Nanobody designs against a LAGLIDADG homing endonuclease domain

The site on this target posed a mixed chemical problem. Where a helix ended and ran into a loop, it presented small nonpolar side chains and exposed backbone, bordered by tyrosines and charged residues. A binder had to cover the nonpolar surface without leaving buried polar groups short of partners. The target was a homing endonuclease LAGLIDADG domain-containing protein from Candidatus Pacearchaeota, possibly a single domain of it, and the binder was a 121-residue nanobody. All structures and binding effects described here were predicted by computation, and none was measured in a laboratory.

Target sequence: MKLKPSAKMKRRYLLIRGGKKDIENAILDYIGILGWANSSPYFVGQKGKEWILAVNRKELDRVKASFAVYPEKIEVIKVSGTLRGIK

Starting nanobody: QVQLVESGGALVQPGGSLRLSCAASGFTDSTRVMRWYRQAPGKEREWVAGINLRSGKILYEDSVKGRFTISRDDARNTVYLQMNSLKPEDTAVYYCAKIDDITSGRVEFYWGQGTQVTVSS

Co-folded model of the target and the binder:
Amino acid sequence: MKLKPSAKMKRRYLLIRGGKKDIENAILDYIGILGWANSSPYFVGQKGKEWILAVNRKELDRVKASFAVYPEKIEVIKVSGTLRGIK
Amino acid sequence: QVQLVESGGALVQPGGSLRLSCAASGFTDSTRVMRWYRQAPGKEREWVAGINLRSGKILYEDSVKGRFTISRDDARNTVYLQMNSLKPEDTAVYYCAKIDDITSGRVEFYWGQGTQVTVSS
Repeated sequence: MKLKPSAKMKRRYLLIRGGKKDIENAILDYIGILGWANSSPYFVGQKGKEWILAVNRKELDRVKASFAVYPEKIEVIKVSGTLRGIK
Repeated sequence: QVQLVESGGALVQPGGSLRLSCAASGFTDSTRVMRWYRQAPGKEREWVAGINLRSGKILYEDSVKGRFTISRDDARNTVYLQMNSLKPEDTAVYYCAKIDDITSGRVEFYWGQGTQVTVSS
């Protein structure tokens, strides 16, 4: 049996309308520092006034819930398994 | 069954003040956030202010900071929006929303029917 090249964490990409600091705070407020580590959020880039955020696939639902329960609206515009699908 | 009722909308002159209320039938252990939104004719609904009921964190949209204040009365299951120094640009139907966190990753949104605020001479 061969290890898959994806032995590393599988990712999902979110296109998000909101401030970068707000996105970070929303995740930390909802799932804490351990949840941050597990979701491994990474800002890949920016598309206009929207951010591209990469997260652990297994934590996608919790990250989306984080944005839903933040006092400011953080809007997930698009989710994709690839960066090409976001851009 | 959760019901939200906004009240307090009225016609006021520029520079005036109003206090909006959003009364919920009950806050539960699942209730996490209350938000105020507004929708002007021909525009998309926009977020105005919000409060996390667990942490007490409050945030405002930039154009209303210093003019609008959100507050709460837990005994009455009510959230308020105090609107001061009102401008014609504040004219909109104001909606409250209640966001419950039911289980990990599952949230439910509840909306009121809206209250009209008109700022005009």

Residues are numbered sequentially along each chain, not by an antibody scheme. In the starting design, which served as the first lead, Arg35 of the nanobody's CDR1 hydrogen-bonded to the target backbone at Phe67, Ala68, Tyr70 and Pro71, while binder Arg32 and Val33 rested against target Val69. Framework Trp47 lay along the target loop from Pro71 to Lys73 and hydrogen-bonded to the Pro71 backbone. In CDR2, Lys57 formed a salt bridge with target Asp29, and Leu59 covered target Tyr70 and Pro71. CDR3 reached target Tyr30, Arg62, Ala65 and Ala68.

1. G50M, in CDR2, made predicted binding weaker. Binder Gly50 had only grazed target Pro71, and with methionine there the nanobody could not be placed reliably on the target. Glycine has no side chain, so it may have left room for the target loop to approach. The starting design remained the current lead.

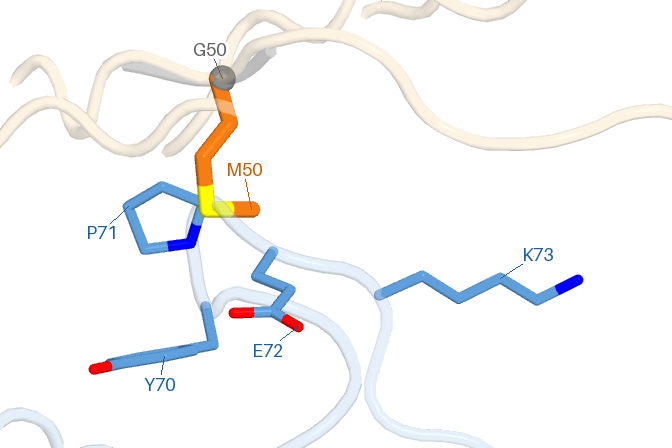
G50M laid onto the earlier design's pose, with the old residue in gray, the new side chain in orange and target Tyr70 to Lys73 in blue. Each close-up shows one of several predicted models, with close polar atoms joined by dashes; the description keeps to bonds found in a majority of the models.

2. With R35S, in CDR1, predicted binding was weaker than for the current lead. The arginine had hydrogen-bonded to the target backbone where the helix gave way to the loop, and the serine design yielded no dependable complex. Helix ends expose carbonyl oxygens that suit arginine's broad, positively charged tip, and serine was probably too short to reach them.

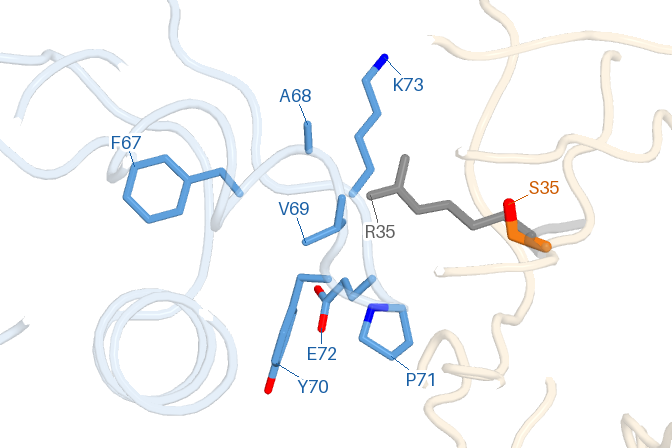
R35S laid onto the earlier design's pose, beside target Phe67 to Lys73.

3. The CDR3 replacement F109L left predicted binding about the same. Binder Phe109 had leaned on target Ala68, whereas leucine made no consistent contact, and the hydrogen bond from binder Lys57 to target Tyr70 also disappeared. Neither interaction seemed to contribute much. The replacement was not carried forward.

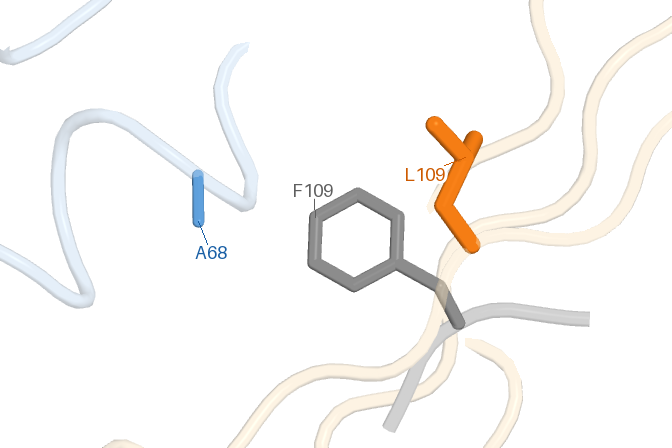
F109L shown with target Ala68.

4. L59S, in CDR2, gave weaker predicted binding. Leucine had lain against the rings of target Tyr70 and Pro71, and no trustworthy bound arrangement emerged with serine. Those rings offered a largely nonpolar surface, which a small hydroxyl side chain would probably cover poorly.

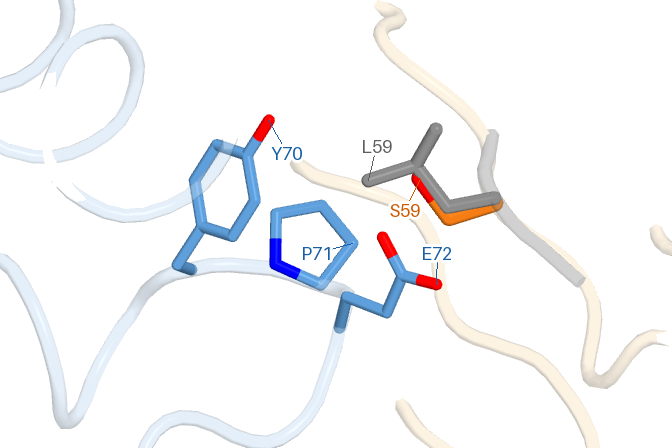
L59S beside target Tyr70, Pro71 and Glu72.

5. At the same position, L59N also weakened predicted binding. The leucine's contacts with target Tyr70 and Pro71 again gave way to a complex too uncertain to interpret. Asparagine is much closer to leucine in size than serine is, so the two designs together suggested that nonpolar character mattered here.

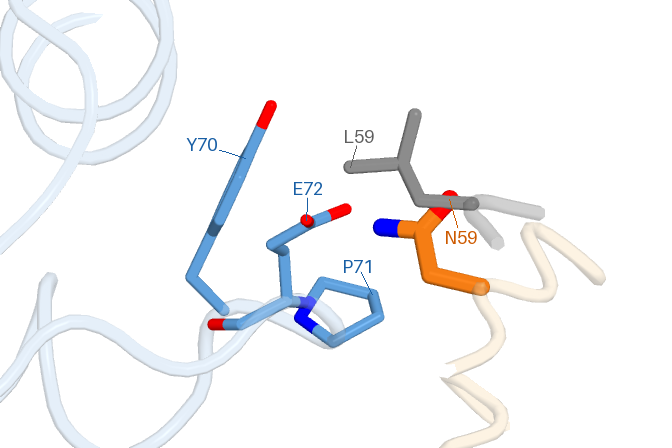
L59N beside target Tyr70, Pro71 and Glu72.

6. The design carrying D101F, in CDR3, was predicted to bind more weakly. Binder Asp101 had both touched target Tyr30 and hydrogen-bonded to it. Phenylalanine can pair with a tyrosine ring, but no reliable complex was obtained, and the larger side chain may not have fitted.

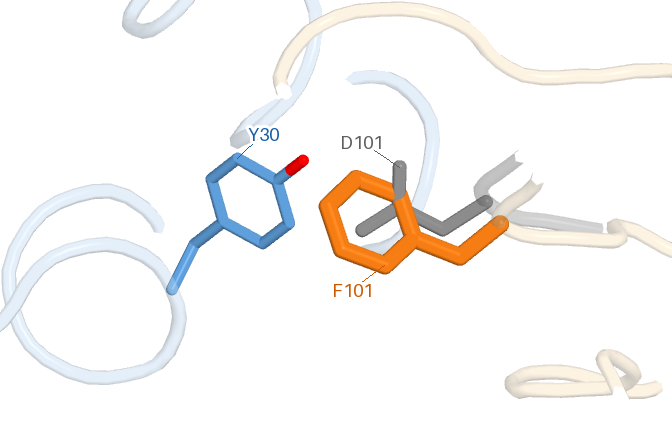
D101F laid onto the earlier design's pose, next to target Tyr30.

7. D101W likewise came out weaker in predicted binding. The nanobody's position became uncertain, so nothing could be identified in place of the aspartate's contacts with target Tyr30. Tryptophan can donate a hydrogen bond but is bulkier still than phenylalanine, and crowding was again a plausible cause.

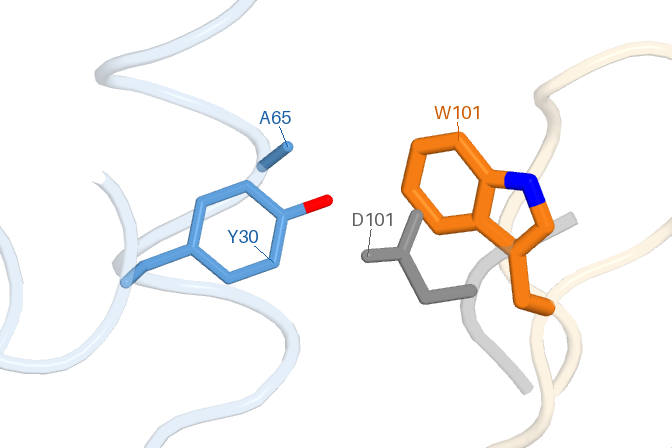
D101W with target Tyr30 and Ala65.

8. Nearby in CDR3, I99W led to weaker predicted binding. Binder Ile99 had lightly brushed target Ala68 and Val69, and the tryptophan design had no well-defined binding mode. A light contact need not signal an empty pocket, and the large ring may have obstructed the target helix or disturbed CDR3 itself.

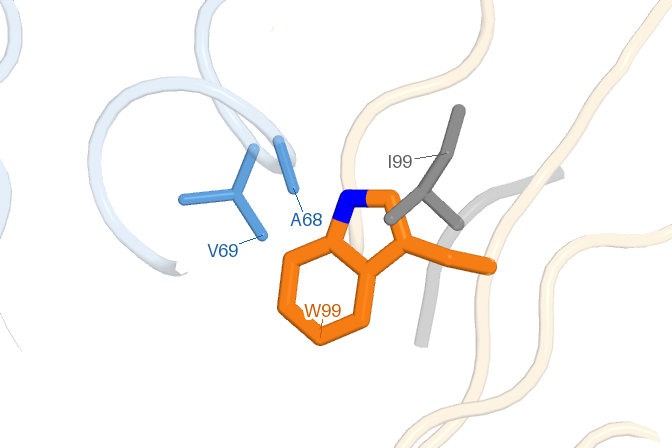
I99W laid onto the earlier design's pose, near target Ala68 and Val69.

9. For V33I, in CDR1, predicted binding was weaker. Binder Val33 had sat against target Val69, while isoleucine left the complex poorly determined. The replacement added only one carbon and kept the branched, nonpolar character, which pointed to a close fit with little spare room.

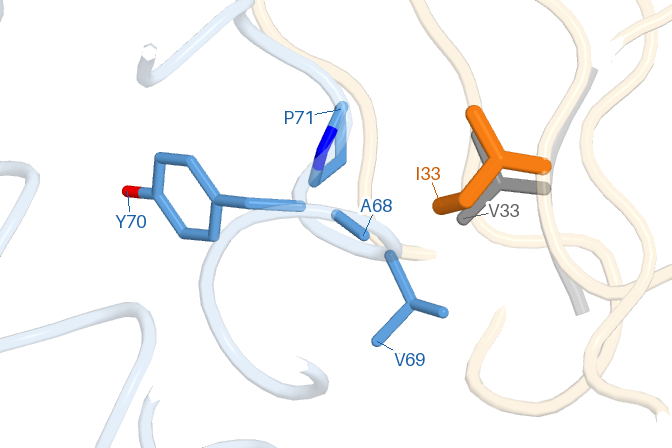
V33I with target Ala68, Val69, Tyr70 and Pro71.

10. G50I, in CDR2, weakened predicted binding. Where glycine had allowed a glancing approach to target Pro71, isoleucine gave no credible placement. Flexible methionine and branched isoleucine had now fared alike, supporting the inference that this position could not accommodate bulk.

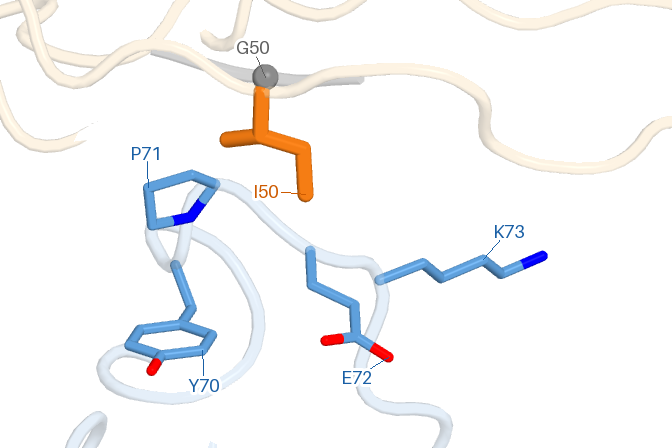
G50I laid onto the earlier design's pose, beside target Tyr70 to Lys73.

11. With D101I, in CDR3, the nanobody was predicted to bind more weakly. The aspartate had engaged target Tyr30, but the isoleucine complex was too uncertain to show what took its place. As with the aromatic replacements, either the added bulk or the missing hydrogen bond could have been responsible. The starting design was still the current lead.

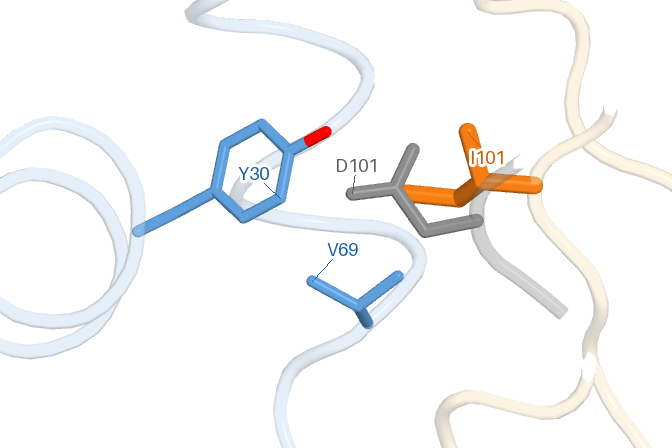
D101I near target Tyr30 and Val69.

12. S55N, in CDR2, made predicted binding stronger. Binder Ser55 had made no consistent contact, whereas asparagine just reached target Asp29. The hydrogen bond between binder Lys57 and target Tyr70 was lost. A neutral amide is a reasonable neighbor for a carboxylate, but so faint a contact did not fully explain the gain. This design became the current lead.

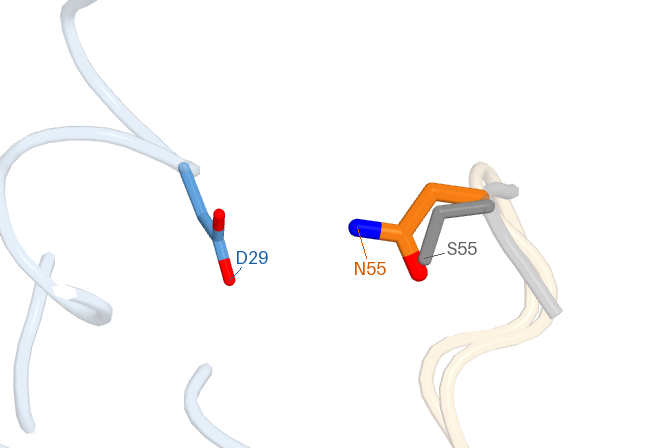
S55N shown with target Asp29.

13. Adding G105K, in CDR3, strengthened predicted binding. Glycine had skimmed target Tyr30, Asp61, Arg62 and Ala65, and lysine settled against Asp61. Neighboring binder Ser104 exchanged its hydrogen bond to target Arg62 for a packing contact. The lysine probably helped by adding surface and positive charge beside an acidic residue, although no salt bridge was seen. The current lead now carried S55N and G105K.

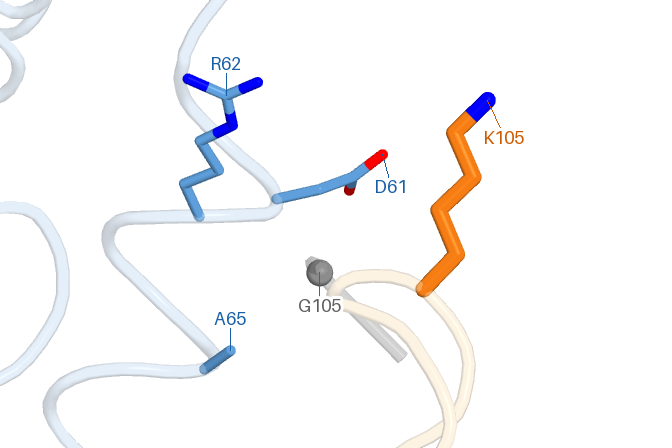
G105K with target Asp61, Arg62 and Ala65.

14. N55R, in CDR2, gave weaker predicted binding than the current lead. Asparagine had scarcely touched target Asp29, while arginine lay against it, formed a salt bridge and hydrogen-bonded to its backbone. Elsewhere, however, binder Val33 lost its contact with target Tyr70, and binder Lys57 lost its contact with target Pro71, both present in the current lead. The new polar interactions may have come at the expense of fit along the loop. Asn55 was kept.

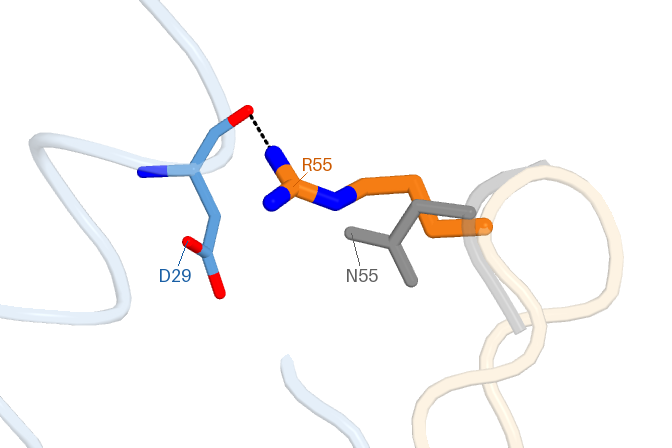
N55R shown with target Asp29.

15. With D101A, in CDR3, predicted binding was stronger. Alanine stayed against target Tyr30 without the aspartate's hydrogen bond, and binder Ser104 gained a hydrogen bond to that tyrosine. Binder Lys57 lost its contact with target Pro71. The aspartate's bond thus appeared dispensable, making bulk the likelier problem with phenylalanine, tryptophan and isoleucine, although those had been tried in an earlier lead. Alanine may also have avoided the cost of partly burying a charge. D101A joined S55N and G105K in the current lead.

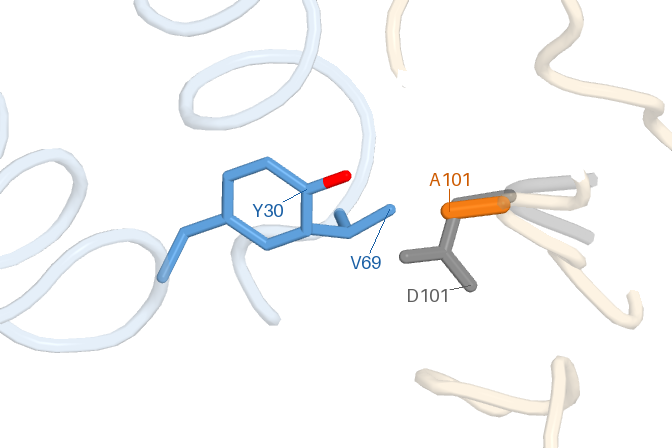
D101A near target Tyr30 and Val69.

16. N55R, this time alongside Ala101, again weakened predicted binding. Here arginine only brushed target Asp29, as asparagine had, and binder Ile99 lost the contact it had by then formed with target Val69. In both backgrounds the arginine was accompanied by lost packing elsewhere, suggesting that it unsettled the wider interface. The current lead was unchanged.

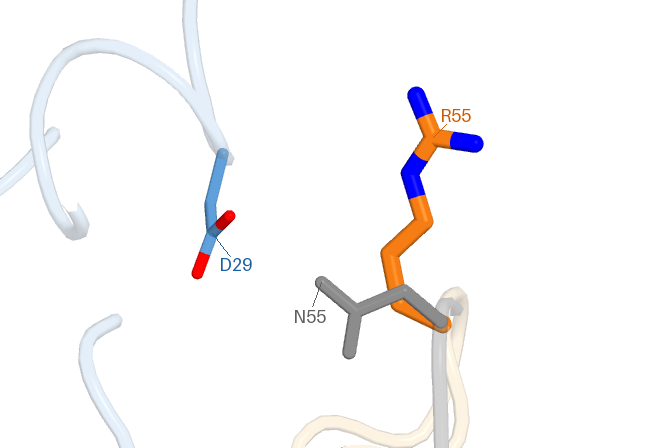
N55R beside target Asp29.

17. F109T, in CDR3, produced stronger predicted binding. In the current lead, Phe109 had only a marginal contact with target Ala68, and threonine made no consistent contact of its own. New packing appeared between binder Arg35 and target Lys73, binder Lys57 and target Pro71, and binder Val107 and target Ala68. Binder Val33 lost its contact with target Tyr70, and binder Ser104 lost its hydrogen bond to target Tyr30. The benefit was probably indirect, through the seating of CDR3. Leucine had made no clear difference in the starting design, so threonine's particular shape or polarity, or the intervening replacements, may have mattered more than removal of the ring. F109T was carried forward.

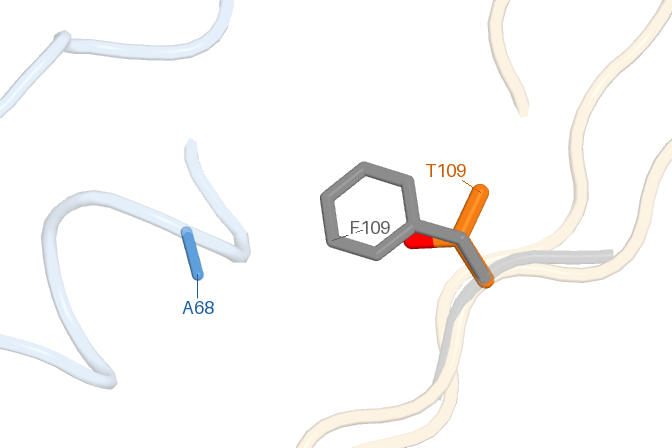
F109T shown with target Ala68.

Design 17 was the best overall, combining S55N, D101A, G105K and F109T. Its predicted binding was far stronger than that of the starting design, and its interface was modelled with confidence.

Final nanobody: QVQLVESGGALVQPGGSLRLSCAASGFTDSTRVMRWYRQAPGKEREWVAGINLRNGKILYEDSVKGRFTISRDDARNTVYLQMNSLKPEDTAVYYCAKIDAITSKRVETYWGQGTQVTVSS

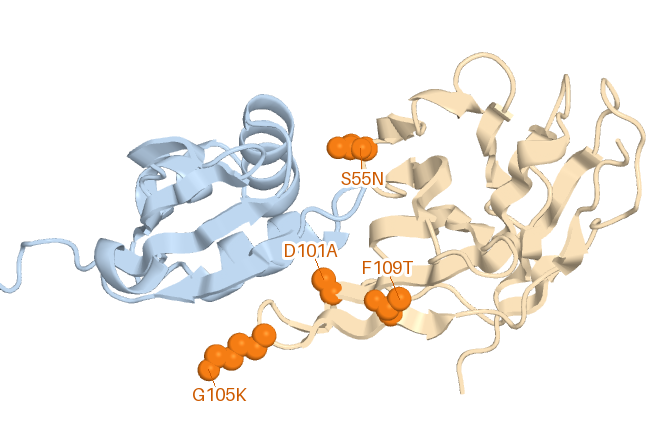
The whole final complex, with the target in pale blue, the nanobody in pale orange and the side chains that differ from the start as orange spheres.

At the center of this site, the predictions favored a binder that satisfied the exposed backbone and covered the nonpolar surface around it. In the final design, binder Arg35 supplied a long hydrogen-bond donor for the backbone of target Ala68, Tyr70 and Pro71, and binder Leu59 supplied nonpolar cover for the Tyr70 and Pro71 rings. Binder Val33 and Ile99 fitted against target Val69, and position 50 fared best as glycine. Binder Trp47 on the target loop, Arg32 on target Tyr30 and Val69, Val107 on target Ala65 and Ala68, and the Lys57 salt bridge to target Asp29 also formed part of the interface, although no replacement tested them.

Around that center, the predictions favored a small side chain at binder position 101 against target Tyr30, lysine at 105 beside target Asp61, asparagine at 55 near target Asp29, and threonine at 109. They disfavored extra bulk at binder positions 33, 50, 99 and 101, serine in place of Arg35, and polar replacements for Leu59. They also disfavored arginine at 55, even when it made a salt bridge, so a new contact at the edge had to be weighed against the packing lost elsewhere.